# A nanobody on the helical face of a hemerythrin-like protein

The surface covered by the nanobody lay on two helical stretches of a bacterial hemerythrin-like metal-binding protein, together with an adjoining loop. It mixed small and hydrophobic side chains with acidic and amide groups. All structures and binding effects described here were predicted by computation, and none was measured.

Target sequence: MAIQWDQSLSVGIDEIDNQHKELFSRVNALLDACNQGKGKQVVGEIIDFLGDYVVTHFGAEERYMQQYGYPDYDAHKAMHDGFIDSFSELKKKFESEGPGIQLVLLTNRTVVDWLINHIGNTDKALGGFLKTKM

Starting nanobody: QVQLVETGGGLVQPGGSLRLSCTASGFTVSDNVMTWYRQAPGKQRELVAVIDDYNGWTNYTDSVRGRFTISRDNTKNMVYLQMNSLKPEDTAVYYCNVYGNDSWGQGTQVTVSS

Here is the predicted structure of the unmutated complex.
């Protein structure tokens, strides 16, 4: 299932919104490669490409939270760390089972649904806070 | 109006167990990120555990990982903290909260006597 960023997902901070759009683009690249029947090496490179950006993006949000003294920093970072662990498990399953329908299902449940929910709830709260400080 | 009431604290010996409860009103627990924090005398309040608002994924501060478990009961709109293998350094007032809320309940005192 392709995911699309729209204005309802905006957190009100341009840099964060643009990074969310890049995340969506990289998730869609993974789903597209699986649906096109791409091989294990190609899909693996796309998984790594997505994972690298997740770390970069979470790092950027966490730096904003630290810079402005965000009260919920610890809880927000703990959710980021939990997602990183879950993504690592997704990658391990891919390495053992290869690309296929199970990877698509796991990506939708582990990555797509989580990101939309996280952006719409916890990142929106962060964006609202940052707007009061910037 | 968001309200959070913590119960289940008490005096316990090292190695013992307690289960804390958090009754939530004014919002739905399953739709929100829920947390437990604690504050020991003379220290700042610190995060203990978090449960997310989607799949119920959890995370913990390192000092309690493997000993404490956060959970929720969506039918009762409650959050729990199961605390096992308690240590004197776990002595604190424990608070539950919902992400983004800047108000705190009374908390519940946990005392682990050495």

Residues are numbered sequentially along each chain, without an antibody numbering scheme. Initially, the nanobody's CDR1 touched target M79, its CDR2 reached from target A78 across to W114, N117 and N121, and its CDR3 lay by target D72. Every mutation was made in the nanobody, and each design was built from and compared with the baseline, the best design up to that point.

## The CDR loops along the two helices

The first design, D53N/Y99I, was predicted to bind more tightly than the starting nanobody. In CDR2, D53 had hydrogen-bonded to target N117 and N121, whereas the neutral N53 simply packed against N121. In CDR3, Y99 had made extensive contacts, including hydrogen bonds to target Y70, H76 and the T122 backbone, while I99 rested only on D72 and T122. These reduced contacts did not explain the gain, although burying fewer polar groups may have cost less in displaced water. Both mutations entered the baseline.

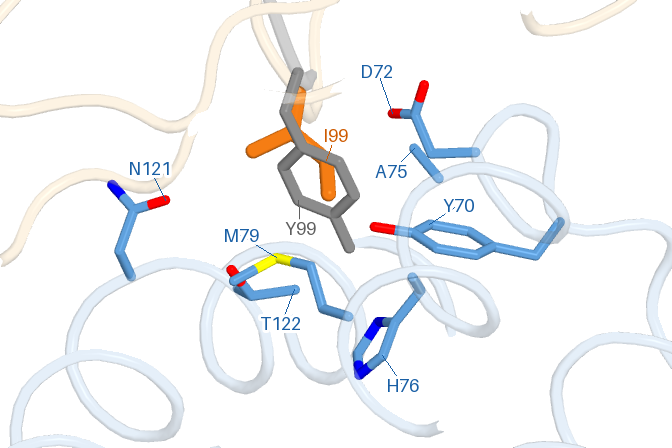
Y99I near target Y70, D72, H76 and T122, with the old side chain in gray, the new one in orange and target residues in blue. In every panel, a dashed line is a polar contact in that particular model; the text goes by what most predictions agree on, which may be fewer bonds.

N53Y/W57L underperformed in silico. Y53 added hydrogen bonds to target N121 and the N117 backbone. However, W57, which in this baseline lay on target M79 and G82, gave way to a leucine that only grazed S86 and W114. The lost packing may have outweighed the new bonds.

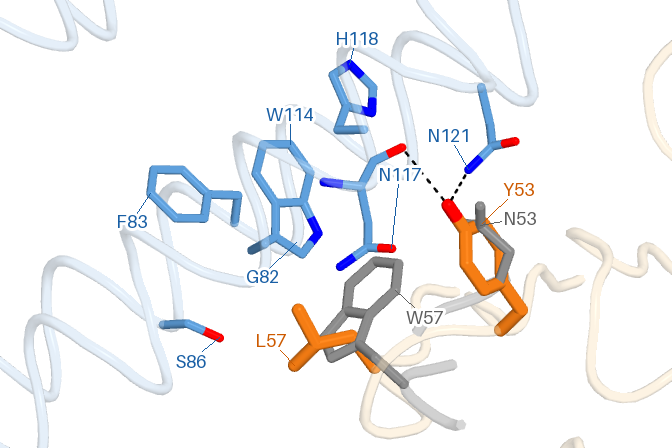
N53Y/W57L beside target G82, S86, W114, N117 and N121.

T35L/Y54L produced a large predicted gain. In CDR1, T35 had scarcely reached target A75, but L35 packed against it, a natural pairing for an alanine's methyl group. L54 gave up the tyrosine's hydrogen bond to target D113 and lay on W114 and N117. Nanobody V50 also met A75, and nanobody Y37 bonded to target D72. Closer hydrophobic packing was a plausible cause, and the pair was carried forward.

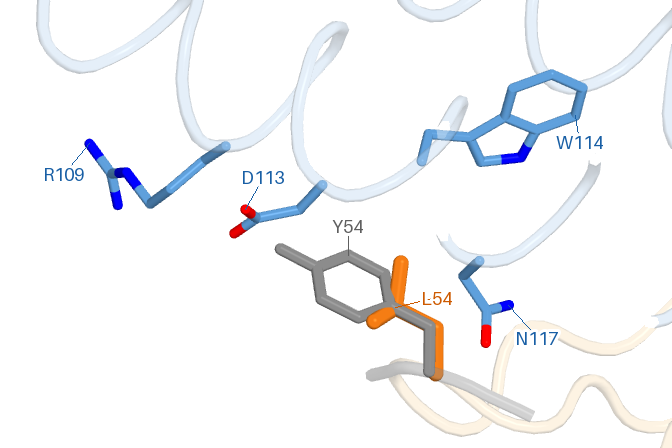
Y54L beside target D113, W114 and N117.

V33N/N53L was predicted to bind far more weakly and yielded no reliable model of the complex. V33 had packed on target M79, and N53 had hydrogen-bonded to target N117 in this baseline. The mutations thus put a polar group at a hydrophobic contact and a hydrophobic group at a polar one, and either mismatch could have been responsible.

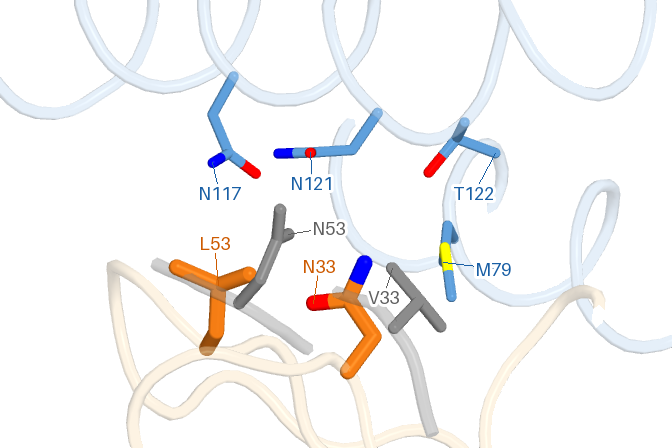
V33N/N53L near target M79, N117 and N121.

## Around target A75, M79 and W114

L35T/D52M/I99Y was predicted to weaken binding greatly. M52 packed on target M79, W114 and H118, where D52 had only brushed M79, and Y99 regained its bonds to target Y70 and H76. Yet T35 largely let go of target A75, and the nanobody shifted, losing the hydrogen bonds from its D31 and N32 to target N121 and from its Y37 to target D72. The local additions apparently came at the expense of the overall fit.

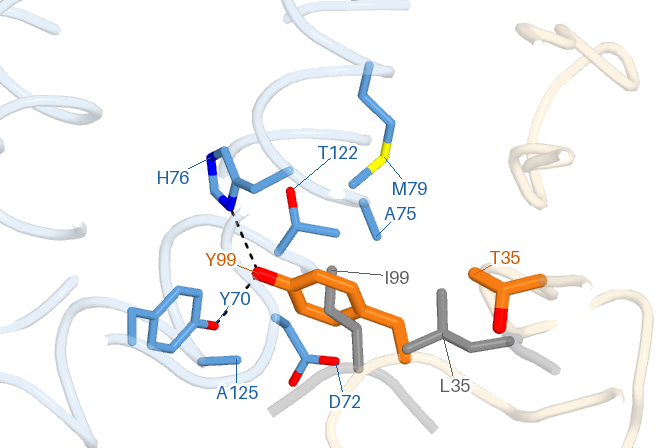
I99Y and L35T among target Y70, D72, A75, H76 and M79.

With D52E/L54I came a large predicted loss. The longer E52 packed on target M79 and hydrogen-bonded to W114, while I54 traded the leucine's W114 contact for D113. The bonds from CDR1 to target N121 again disappeared. Their loss, or the cost of holding a charge against hydrophobic residues, could have accounted for the result.

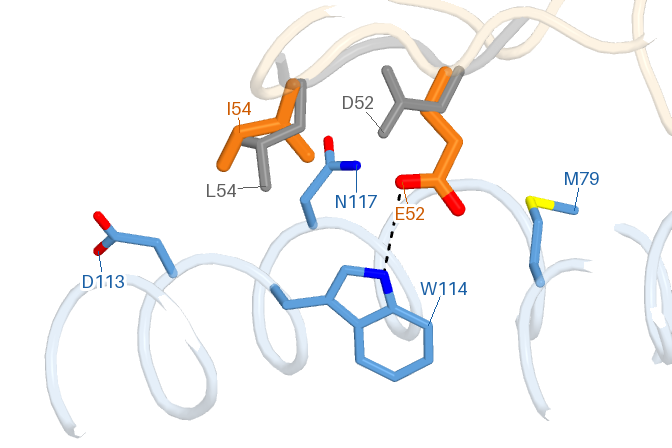
L54I and D52E beside target M79, D113, W114 and N117.

D52Q/L54Y/W57P outperformed the baseline in silico. Q52 packed on target M79 and bonded to W114, as glutamate had, but without a charge. Y54 kept the contact with target N117, and P57 settled on W114 in place of the tryptophan's contacts with A78, M79 and G82. Nanobody V50 gained packing on M79, while N53 and N59 bonded to the target backbone at N117 and A78, respectively. A neutral amide plausibly suited this partly hydrophobic site, though its contribution was not isolated. All three mutations joined the baseline.

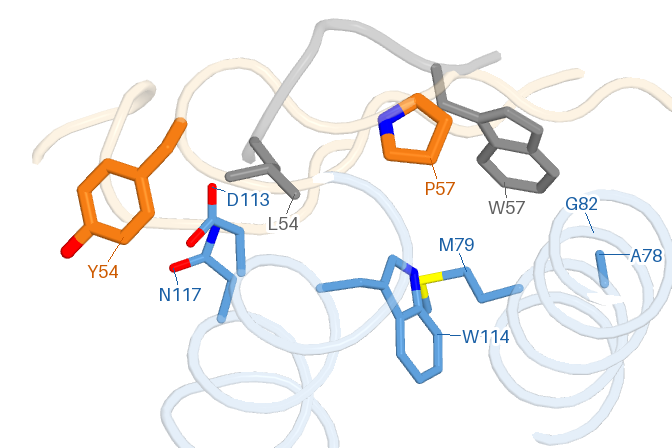
W57P and L54Y near target A78, M79, G82, W114 and N117.

## The target's loop and the interface margins

The CDR3 design I99A/N101S was predicted to bind much worse, and no dependable binding orientation emerged. I99 had packed on target D72 and T122, whereas N101 had no stable contact. Shortening position 99 to a methyl group was therefore the likelier cause, although an effect of S101 on loop shape remained possible.

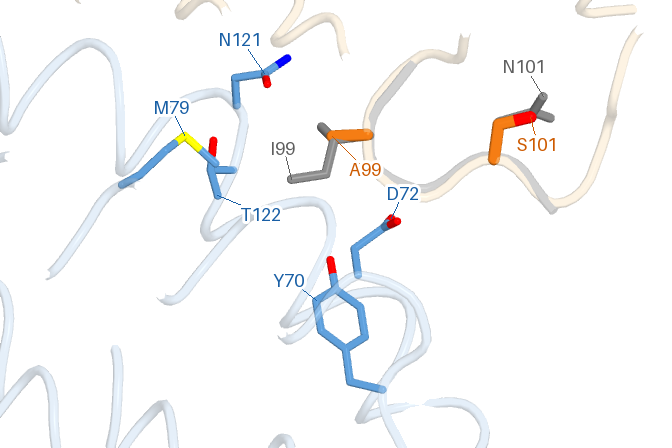
I99A/N101S, laid onto the earlier design's pose, near target Y70, D72 and T122.

N32L/N59T underperformed by a wide margin in silico. L32 could not reproduce the asparagine's hydrogen bond to target N121 and hardly touched it. T59 stayed against target A78 but lost both the bond to its backbone and the packing on M79. Each asparagine seemed to have offered a polar group at a suitable reach.

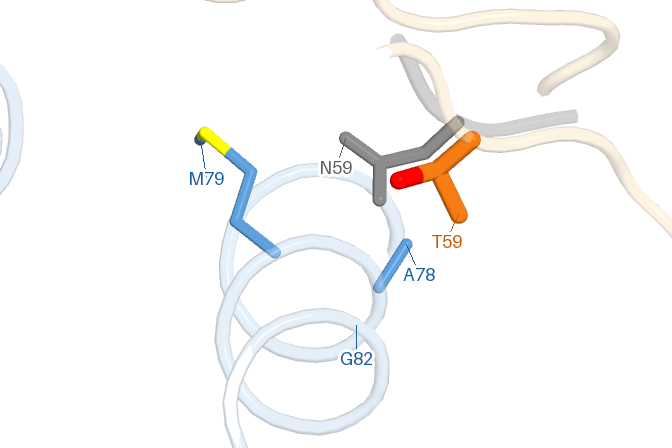
N59T beside target A78, M79 and G82.

For P57E/G100N, the prediction was much weaker binding, with no trustworthy model of the complex. P57 had rested on target W114, and the G100 backbone had bonded to target D72. Glutamate brought a charge to an aromatic contact, while replacing glycine may have restricted the shape of CDR3.

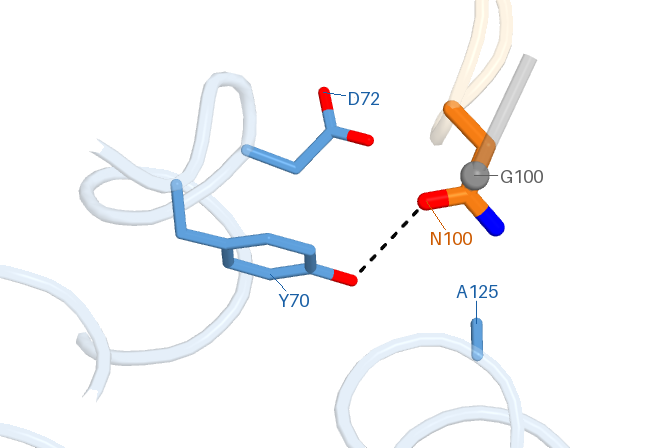
G100N near target Y70, D72 and A125.

Q52M/I99Y gave a large predicted loss. M52 exchanged the hydrogen bond to target W114 for broader packing, and Y99 once more bonded to target Y70 and H76. Elsewhere, nanobody N32 lost its bond to target N121, V50 left A75, and N59 lost packing on A78. Because L35 was retained here, the behaviour of the earlier design with M52 and Y99 probably did not stem from T35 alone.

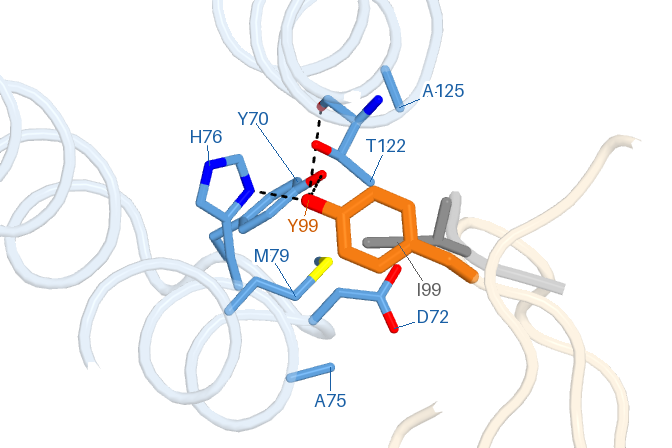
I99Y among target Y70, D72, H76, M79 and T122.

## CDR1 and CDR2 at target A75 and N121

L35Q/N53Y was predicted to bind far worse and could not be placed on the target with confidence. L35 had covered target A75, and N53 had packed on N117 and N121 while bonding to the N117 backbone. Glutamine made the first contact polar, and tyrosine may have crowded the second.

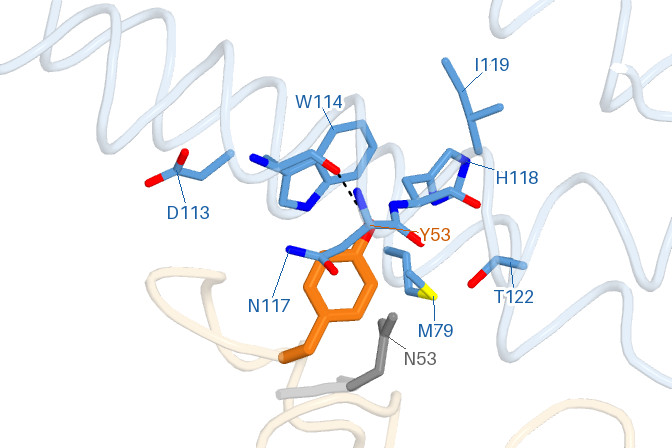
N53Y near target W114, N117 and H118.

D31Y/N53H was predicted to weaken binding sharply. The backbone bond from position 31 to target N121 vanished, and H53 retained only packing on N117. Nanobody N32 also lost its bond to N121, and Y54 its contact with N117, suggesting that these neighbouring contacts depended on one another.

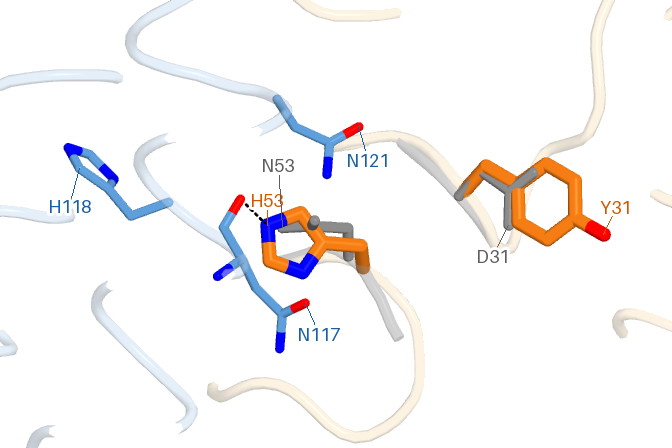
N53H and D31Y beside target N117, H118 and N121.

## CDR3 and its partners across the interface

V50I/I99P fell far below the baseline in predicted binding. I50 kept the valine's contacts with target A75 and M79, but P99 left T122 and only skimmed D72. Nanobody N59 also lost its packing on target A78 and M79. Proline may have lacked reach or bent CDR3, while the larger I50 may have disturbed N59.

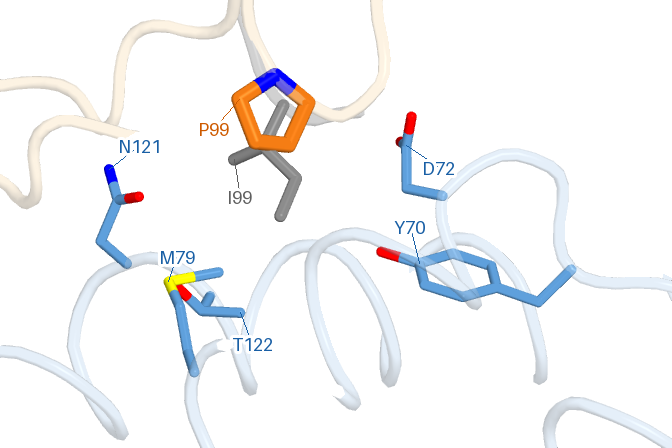
I99P near target Y70, D72 and T122.

Q52M/P57W/I99Y was also predicted to bind much more weakly, with no credible complex. It replaced the two residues touching target W114 and the isoleucine on D72 and T122. Restoring the original tryptophan therefore did not rescue the M52 and Y99 combination.

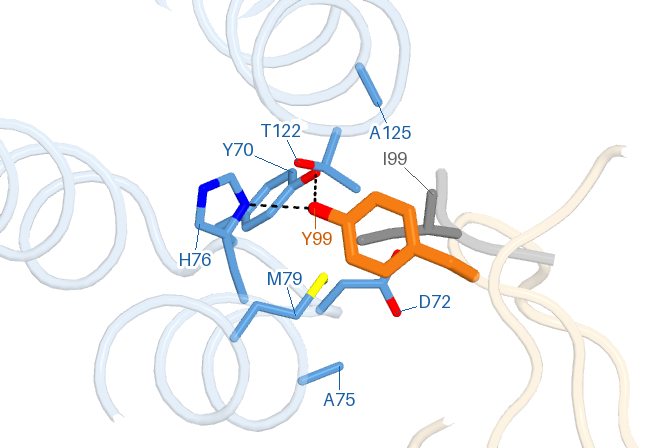
I99Y beside target Y70, D72, H76 and T122.

N32R/I99V brought a predicted loss, though a less severe one. R32 made only glancing contact with target N121 instead of a hydrogen bond, and V99 held D72 but no longer reached T122. Both side chains stayed in their broad chemical class, so length seemed to matter as well.

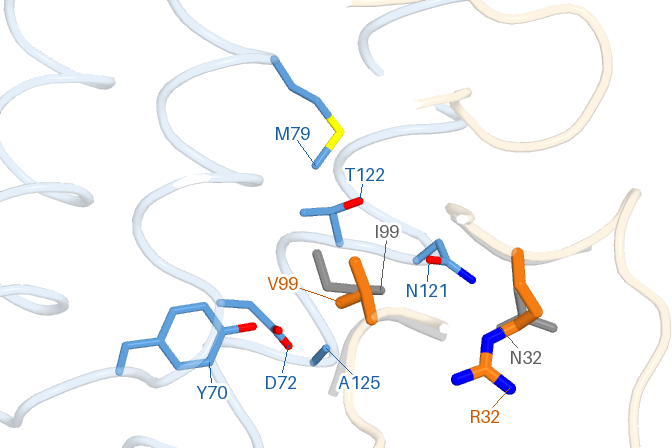
I99V and N32R near target D72, N121 and T122.

N59L/I99G was predicted to bind far worse, and its placement was uncertain. Leucine lacked the amide with which N59 had bonded to the target A78 backbone, and glycine removed the side chain that had spanned target D72 and T122.

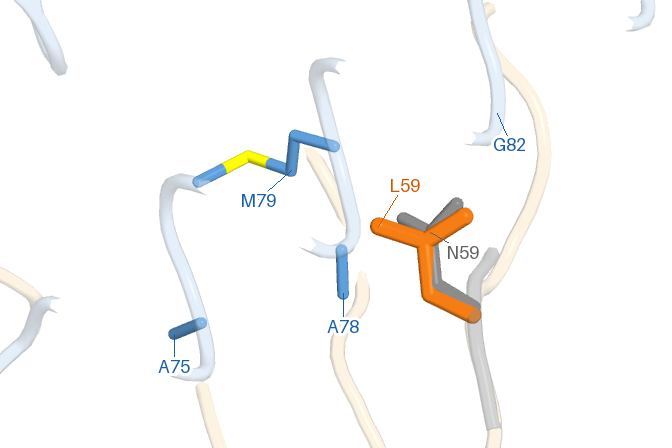
N59L, laid onto the earlier design's pose, near target A75, A78 and M79.

L35Y/N53S showed a large predicted loss and likewise gave no reliable complex. Tyrosine may have been too bulky for the leucine's place against target A75, and serine too short to reproduce the asparagine's contacts with target N117 and N121.

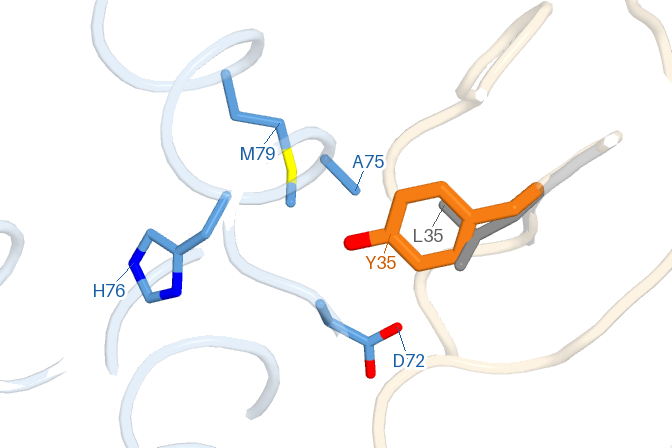
L35Y, laid onto the earlier design's pose, near target D72, A75 and H76.

## What the target surface favored

The best design was the one produced by D52Q/L54Y/W57P. It differed from the starting nanobody by T35L/D52Q/D53N/W57P/Y99I, had a confidently modelled interface, and was predicted to bind far more tightly.

Its sequence: QVQLVETGGGLVQPGGSLRLSCTASGFTVSDNVMLWYRQAPGKQRELVAVIQNYNGPTNYTDSVRGRFTISRDNTKNMVYLQMNSLKPEDTAVYYCNVIGNDSWGQGTQVTVSS

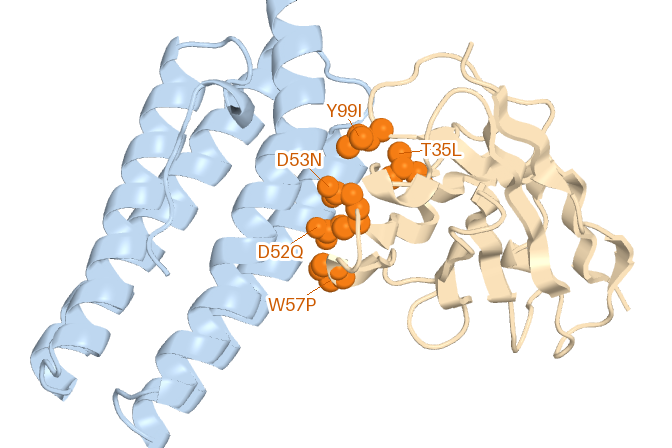
The whole final complex, with the target in pale blue, the nanobody in pale orange and side chains that differ from the start as orange spheres.

Since mutations always came in groups, the preferences at single positions remained inferences. The predictions favored moderately sized aliphatic side chains, nanobody V33, L35 and V50, over target A75 and M79, with framework L47 alongside. In CDR3 they favored isoleucine at 99, spanning target D72 and T122, followed by G100 with its backbone bond to D72.

For polar contacts, the predictions favored neutral amides: nanobody N32 at target N121, Q52 at W114, N53 at N117 and N59 at the A78 backbone. Nanobody P57 supplied compact packing on W114, and position 54 accommodated either tyrosine or leucine.

The changes to avoid, on these predictions, were polar or bulky residues against target A75, shorter side chains or tyrosine at nanobody position 99, and anything that broke the hydrogen bonds from CDR1 to target N121. Extra contacts at one residue were repeatedly a poor trade when contacts elsewhere were lost.